The target is a polymerase beta nucleotidyltransferase domain-containing protein from unclassified Deltaproteobacteria, shown here as a sequence that may be one domain of it. The binder is a 68-residue minibinder. Every structure and every binding effect described here was computed, and none has been measured.

Target sequence: MDAMKDRFISPETRRSIADMARKRGLSLVVLFGSVAANAARPDSDIDIAVKFGDGDSGLPRILEVQEEISGLFQGREVDLSVLDRADPLFMKKIAEQCEFLYAEPGEAAAFLLTAFRRYQDHRKYLDMEREFAADYVKRIAS

Starting binder sequence: MEELEEEAEELLEAAEEIIEEIEDPELKKFAKAILRGFRSDPEFKSNPEFKEALMEFAEELDEIINER

The site lay mostly on target helices. Leu112, Leu113, Phe116 and Tyr119, with Ala95, Ala109 and Ala115, gave it a greasy surface, while Lys92, Glu96, Arg117, Arg123 and Lys124 supplied charge. Phe100 came from a strand, and Pro105 and Gly106 from a loop.

The starting binder met this site mainly with helices 2 and 3. From helix 2, Leu27, Phe30, Ala31, Ile34 and Phe38 covered the greasy surface; from helix 3, Ala53, Phe57, Leu61 and Ile64 did the same. Its acids paired with target bases: Asp24 with Arg123, Glu26 with Lys92, Glu56 and Glu60 with Arg117, and Glu67 with Lys124. This was the first working design.

## Design 1: positions 31, 34 and 61

The changes were alanine 31 to lysine, isoleucine 34 to valine and leucine 61 to tryptophan. Computed binding went down sharply, so the working design stayed as it was. All three original residues had touched the target's Phe116, and Ile34 also reached Leu112. The new model gave no reliable bound arrangement, so the new contacts are unknown. Lysine's charge was probably a poor match for the greasy surface, but the changes were not separated.

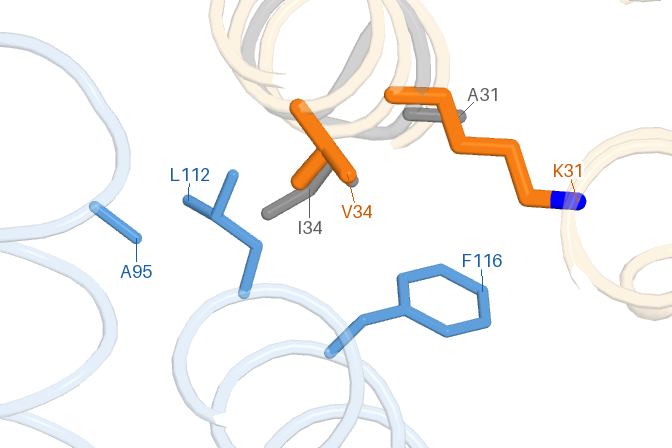
Isoleucine 34 to valine and alanine 31 to lysine near target Ala95, Leu112 and Phe116, with old side chains gray, new ones orange and target residues blue. Dashes in these pictures mark polar contacts in a single prediction; the text counts only contacts that most of the models share.

## Design 2: positions 24, 33 and 50

Aspartate 24 became glutamine, alanine 33 leucine and phenylalanine 50 lysine. The design came out far behind in the prediction and was dropped. Asp24 had bridged target Arg123, Ala33 had sat against Glu96, and Phe50 had made only slight contact with Ala109. Again no trustworthy pose emerged. Glutamine has no charge to offer Arg123, which may have contributed.

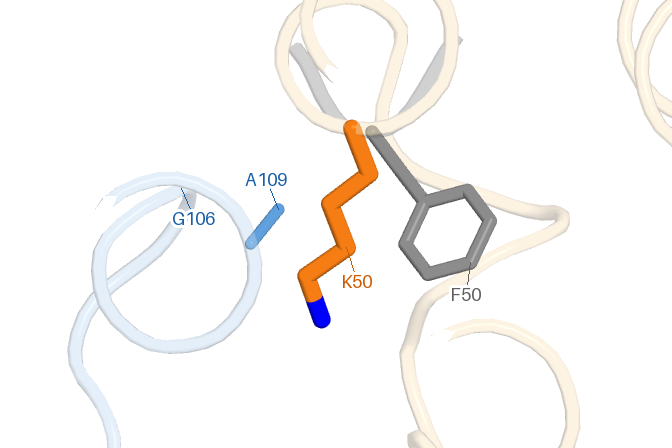
Phenylalanine 50 to lysine, shown with target Gly106 and Ala109.

## Design 3: positions 24, 33 and 61

Here aspartate 24 went to lysine, alanine 33 to leucine and leucine 61 to methionine. This too is expected to be a much weaker binder, and the working design was kept. The model could not place it dependably. Lysine 24 would put a positive charge where an acid had paired with the target's Arg123, a likely source of repulsion. The other two changes could also have done harm.

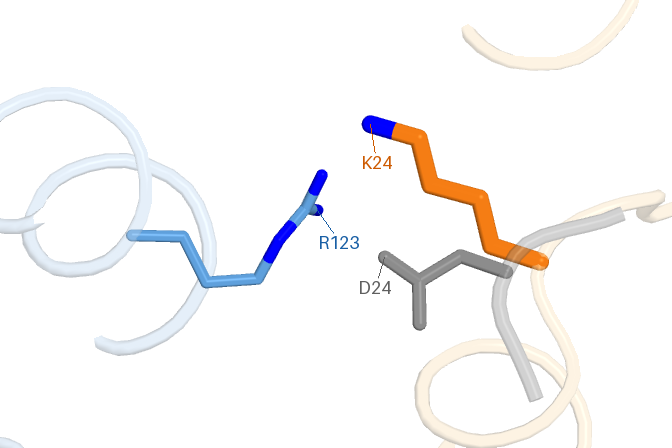
Aspartate 24 to lysine, shown with target Arg123.

## Design 4: positions 27, 53 and 62

Leucine 27 to isoleucine, alanine 53 to threonine and aspartate 62 to glutamate were combined. The design is predicted to bind better, and it became the working design with all three changes. Ile27 kept target Gln120 and Arg123 but gave up Phe116 and Tyr119. Thr53 held Ala109 and added Leu113, probably because it is larger than alanine. Residue 62 had no steady contact before or after, while unchanged Glu56 now also lay against Arg117. Credit belongs to the set.

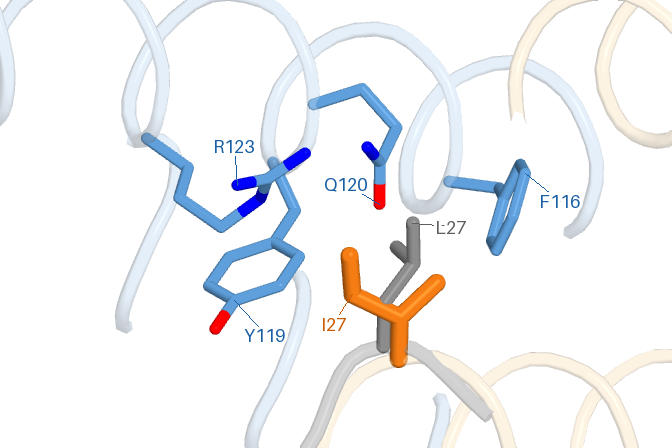
Leucine 27 to isoleucine beside target Phe116, Tyr119, Gln120 and Arg123.

## Design 5: positions 26, 38 and 41

With glutamate 26 to arginine, phenylalanine 38 to glutamate and aspartate 41 to glutamine, computed binding fell a long way. None of the changes was carried forward. Arg26 lost the bridge to target Lys92 and came near Arg123, a like charge. Glu38 still touched Ala109 and Leu112, and Gln41 gained contact with Ala108 and Ala109. Placing glutamate's charge against greasy residues was probably costly, whatever contact remained.

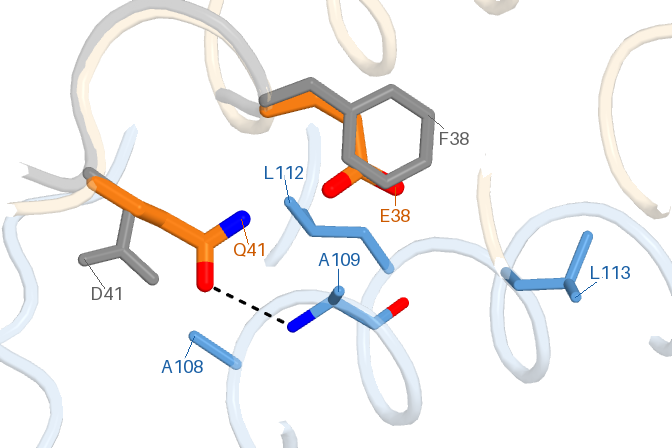
Phenylalanine 38 to glutamate and aspartate 41 to glutamine near target Ala108, Ala109, Leu112 and Leu113.

## Design 6: positions 31, 53 and 57

Alanine 31 to glutamate, threonine 53 to valine and phenylalanine 57 to tyrosine made a design predicted to bind worse, so the working design did not change. Glu31 stayed on target Phe116 and hydrogen-bonded to Gln120. Val53 and Tyr57 kept their predecessors' contacts. Elsewhere, Glu26 lost its bridge to Lys92 and Phe30 lost Ala95. A new charge beside Phe116 may have offset the hydrogen bond, though no change was isolated.

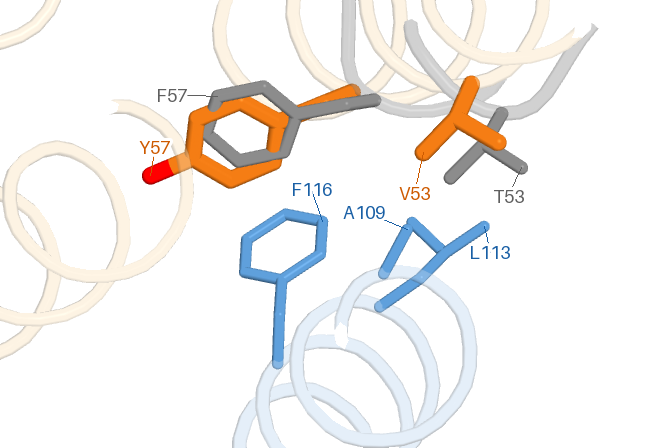
Threonine 53 to valine and phenylalanine 57 to tyrosine against target Ala109, Leu113 and Phe116.

## Design 7: positions 26, 57 and 60

Glutamate 26 to glutamine, phenylalanine 57 to valine and glutamate 60 to methionine left the design far behind in the prediction. It was set aside. Gln26 lost the bridge to target Lys92. Val57 kept only a faint touch on Leu113 and lost Phe116, as might be expected from a smaller, non-aromatic side chain. Met60 still covered Phe116 and Arg117, but without the salt bridge.

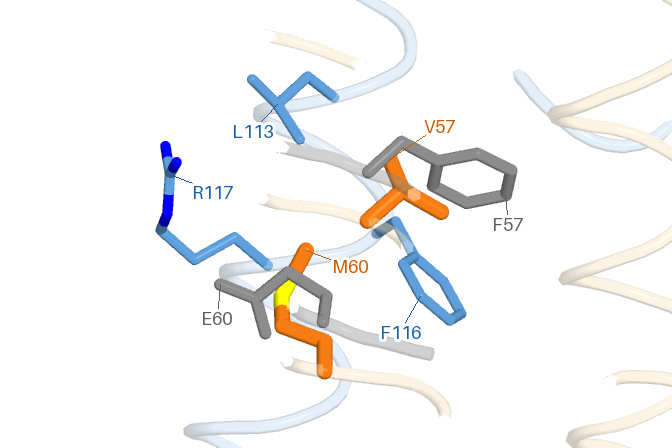
Glutamate 60 to methionine and phenylalanine 57 to valine around target Leu113, Phe116 and Arg117.

## Design 8: positions 27, 56 and 60

Isoleucine 27 to valine, glutamate 56 to leucine and glutamate 60 to aspartate left predicted binding about level. The working design was retained. Val27 kept target Arg123 but not Gln120. Leu56 kept Leu113 and lost its bridge to Arg117, while Asp60 preserved its own bridge to Arg117 but no longer reached Phe116. Aspartate has glutamate's charge on a shorter side chain, which fits that pattern.

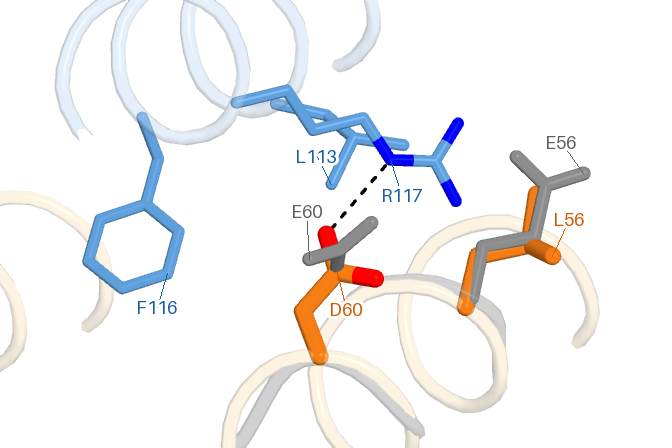
Glutamate 60 to aspartate and glutamate 56 to leucine near target Leu113, Phe116 and Arg117.

## Design 9: positions 41, 57 and 60

Aspartate 41 to leucine, phenylalanine 57 to tyrosine and glutamate 60 to leucine gave a design that came out ahead in the prediction. All three changes entered the working design. Where Asp41 had only grazed target Ala108, Leu41 covered Phe100, Ala108 and Ala109, a plausible gain for a greasy side chain. Tyr57 still met Leu113 and Phe116. Leu60 lost the bridge to Arg117 yet stayed against it and Phe116. The separate contributions are unknown.

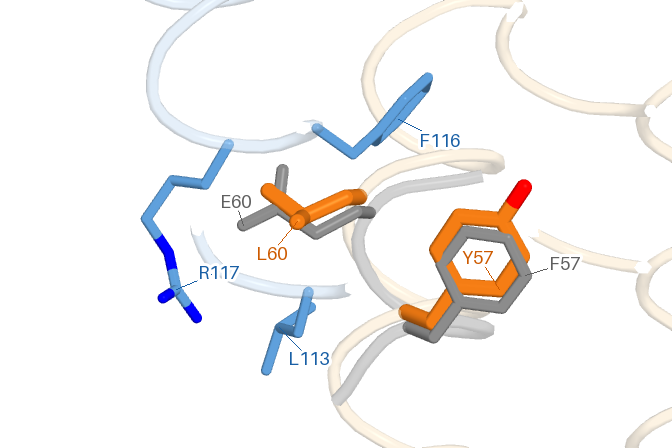
Glutamate 60 to leucine and phenylalanine 57 to tyrosine beside target Leu113, Phe116 and Arg117.

## Design 10: positions 30, 47 and 60

The changes were phenylalanine 30 to tryptophan, asparagine 47 to tyrosine and leucine 60 to proline. Computed binding went down heavily, and the working design stood. Trp30 kept target Lys92, Ala115, Phe116 and Tyr119 but lost Ala95 and Glu96. Tyr47 found no steady partner. Pro60 lost Arg117, and neighboring Glu56 lost its bridge to the same residue. Proline tends to disrupt helices, a likely part of the problem.

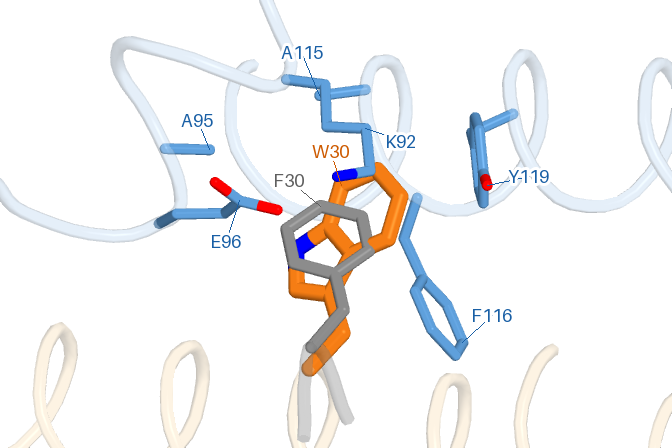
Phenylalanine 30 to tryptophan among target Lys92, Ala95, Glu96, Ala115, Phe116 and Tyr119.

## Design 11: positions 33, 57 and 67

Alanine 33 to serine, tyrosine 57 to lysine and glutamate 67 to aspartate made what is expected to be a much weaker binder. The working design was unaltered. Ser33 still met target Glu96, and Asp67 still bridged Lys124. Lys57 kept Leu113 but lost Phe116, perhaps because it lacks an aromatic ring. Thr53 also lost Ala109 and Leu113.

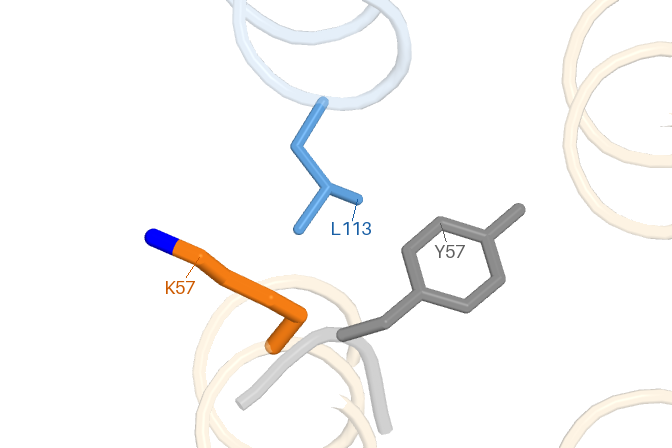
Tyrosine 57 to lysine near target Leu113, with the old binder laid onto the new pose.

## Design 12: positions 57, 61 and 64

Tyrosine 57 to arginine, leucine 61 to phenylalanine and isoleucine 64 to lysine all altered helix 3. The design is predicted to bind far worse and was not adopted. The originals had all touched target Phe116, with Tyr57 also on Leu113 and Ile64 on Gln120. No dependable pose showed what replaced those contacts. Two new positive charges at a largely greasy patch near Arg117 were probably unfavorable.

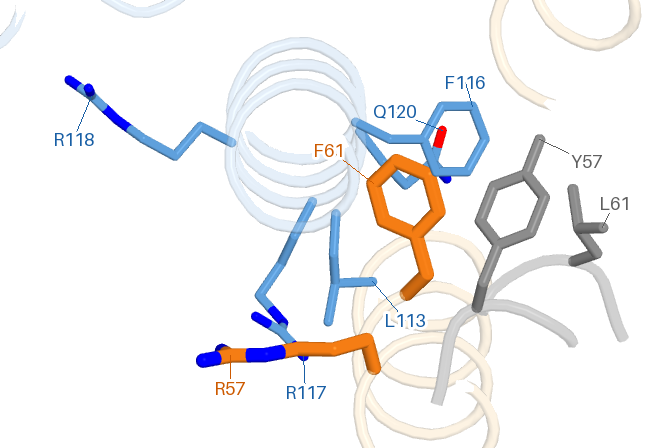
Tyrosine 57 to arginine and leucine 61 to phenylalanine near target Leu113, Phe116, Arg117, Arg118 and Gln120, with the variant laid onto the earlier design's pose.

## Design 13: positions 31, 53 and 56

Alanine 31 to methionine, threonine 53 to glutamine and glutamate 56 to glutamine produced a weaker binder in the prediction, so nothing was carried forward. Met31 stayed on target Phe116. Gln53 kept Ala109 and Leu113 and hydrogen-bonded to the backbone of Gly106. Gln56 swapped its salt bridge with Arg117 for a hydrogen bond. Tyr57 and Leu61 both lost Phe116; the bulkier Met31 may have shifted the fit.

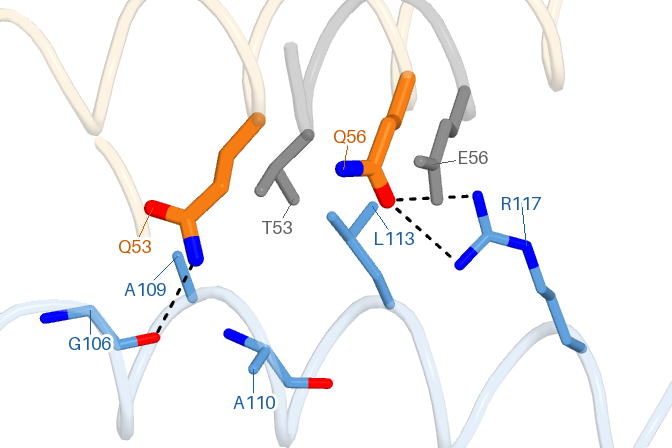
Threonine 53 to glutamine and glutamate 56 to glutamine around target Gly106, Ala109, Ala110, Leu113 and Arg117.

## Design 14: positions 5, 56 and 57

Glutamate 5 to arginine, glutamate 56 to leucine and tyrosine 57 to phenylalanine left computed binding essentially unchanged, and the working design was kept. Residue 5 had no steady target contact in either form. Leu56 lost the bridge to Arg117 but held Leu113. Phe57 met Leu113 and Phe116 just as Tyr57 had, consistent with both being aromatic.

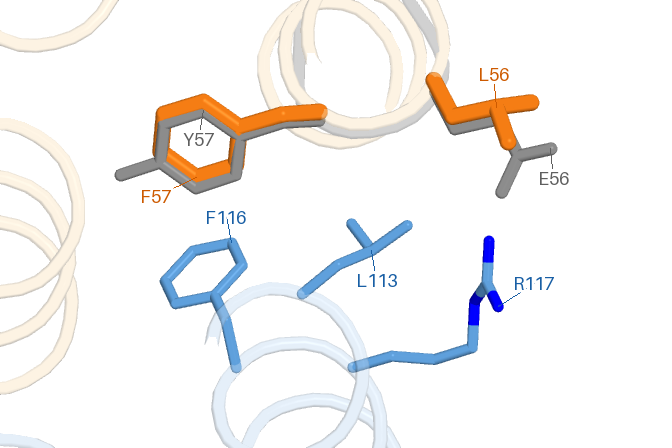
Tyrosine 57 to phenylalanine and glutamate 56 to leucine beside target Leu113, Phe116 and Arg117.

## Design 15: positions 31, 36 and 57

Alanine 31 to isoleucine, arginine 36 to glutamate and tyrosine 57 to phenylalanine put the design far behind in the prediction. The working design remained. Ile31 still touched target Phe116, but Ile34 lost that residue. Phe57 and Phe38 both lost Leu113. Arg36 had brushed Glu96; Glu36 made no steady contact, and its like charge there was probably unhelpful.

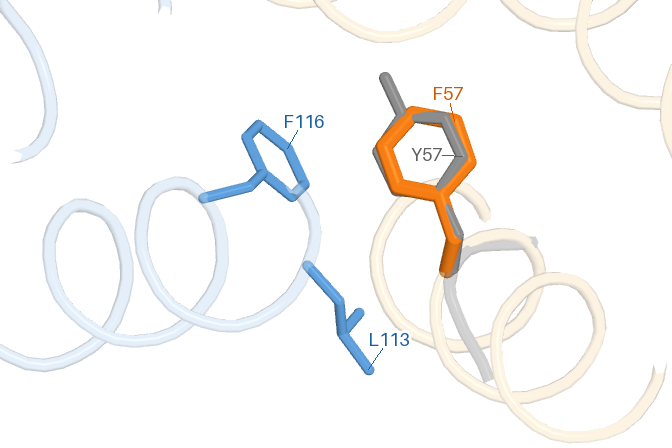
Tyrosine 57 to phenylalanine, shown with target Leu113 and Phe116.

## Design 16: positions 30, 33 and 36

Phenylalanine 30 to isoleucine, alanine 33 to proline and arginine 36 to methionine gave a design expected to be a weaker binder. It did not replace the working design. Ile30 lost target Ala95 and Ala115 while keeping Lys92, Glu96, Phe116 and Tyr119, plausibly because it is smaller than phenylalanine. Pro33 still touched Glu96, and Met36 had no steady contact. Ala31 lost Phe116, and Glu67 its bridge to Lys124.

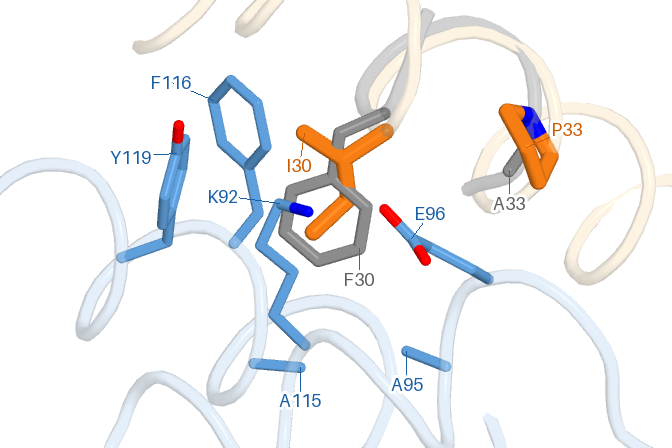
Phenylalanine 30 to isoleucine and alanine 33 to proline near target Lys92, Ala95, Glu96, Ala115, Phe116 and Tyr119.

## Design 17: positions 31, 53 and 64

Alanine 31 to aspartate, threonine 53 to isoleucine and isoleucine 64 to valine sent computed binding down by a large margin. The working design was untouched. Asp31 stayed on target Phe116 and hydrogen-bonded to Gln120. Ile53 kept Ala109 and Leu113. Val64 held Gln120 but lost Phe116, as its smaller size might allow, and Phe30 lost Ala95 and Ala115.

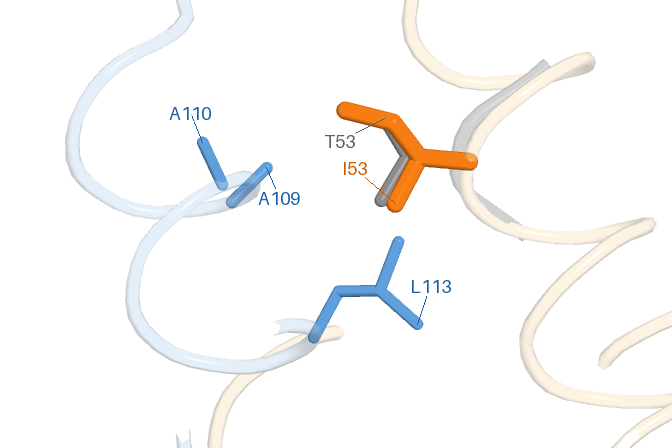
Threonine 53 to isoleucine against target Ala109, Ala110 and Leu113.

## Design 18: positions 30, 56 and 61

Phenylalanine 30 to aspartate, glutamate 56 to threonine and leucine 61 to phenylalanine yielded a much worse predicted binder, which was rejected. No pose was dependable enough to read. Phe30 had covered target Ala95, Ala115, Phe116 and Tyr119, alongside Lys92 and Glu96. A small, charged aspartate probably could not replace that greasy coverage.

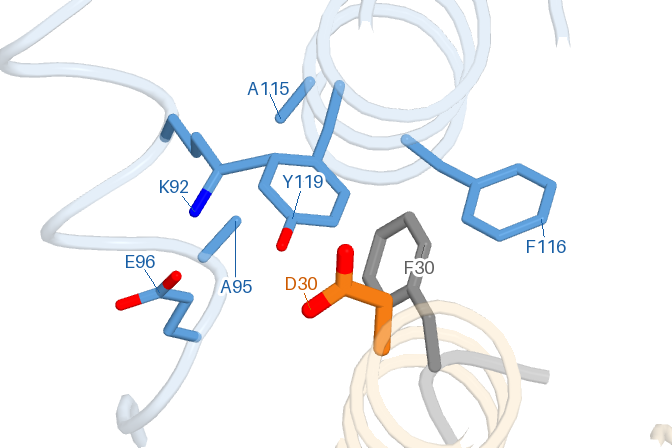
Phenylalanine 30 to aspartate among target Lys92, Ala95, Glu96, Ala115, Phe116 and Tyr119.

## Design 19: positions 21, 40 and 56

Glutamate 21 to glutamine, serine 40 to arginine and glutamate 56 to leucine came out roughly even with the working design, which was therefore kept. Residue 21 had no steady target contact before or after. Arg40 gained a hydrogen bond to the backbone of target Cys98. Leu56 kept Leu113 but lost the bridge to Arg117. The new hydrogen bond may have balanced that loss, but the contacts cannot settle it.

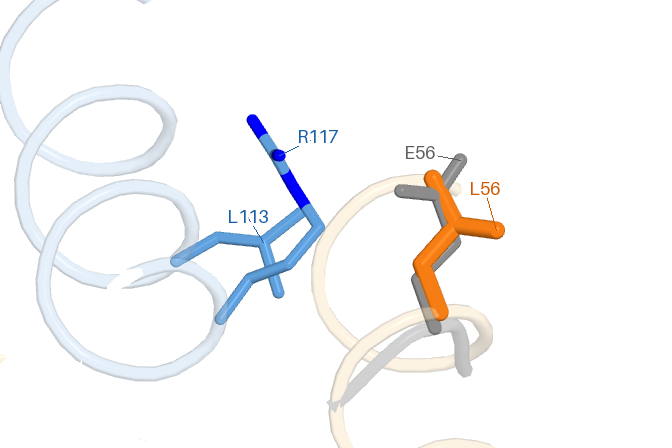
Glutamate 56 to leucine, shown with target Leu113 and Arg117.

## The final design

The best design overall was the one reached at design 9, carrying the changes from designs 4 and 9. It is predicted to bind far better than the starting binder.

Final binder sequence: MEELEEEAEELLEAAEEIIEEIEDPEIKKFAKAILRGFRSLPEFKSNPEFKETLMEYAELLEEIINER

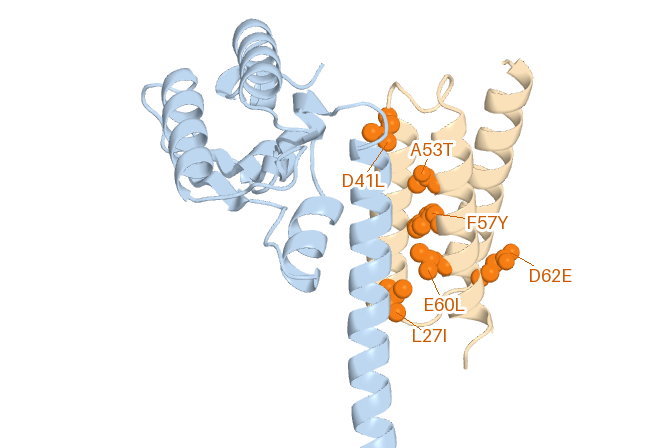
The whole final complex, with the target pale blue, the binder pale orange and the side chains that differ from the start as orange spheres.

## What this target wants from a binder

The predictions favored a greasy, well-fitted surface over target Leu112, Leu113 and Phe116. Position 30 was best left as phenylalanine: tryptophan, isoleucine and aspartate all appeared in losing designs. Position 57 favored an aromatic, with phenylalanine and tyrosine nearly interchangeable; valine, lysine and arginine accompanied large losses. Leucine 61, isoleucine 34 and isoleucine 64 also appeared worth keeping, as did phenylalanine 38.

Positions 31 and 33 favored alanine. Larger or charged residues at 31 always came with losses, even when they gained a hydrogen bond. Threonine at 53 and leucine at 41 and 60 arrived in improved designs, though their individual value is unproven.

Charge mattered selectively. Acids at 24 and 26 seemed worth keeping opposite target Arg123 and Lys92, but position 56 tolerated leucine in place of glutamate. The predictions advise against charge on the greasy face, proline at 60, and trusting a retained contact as proof of a good change. Since changes were tested in groups, most of these lessons remain tentative.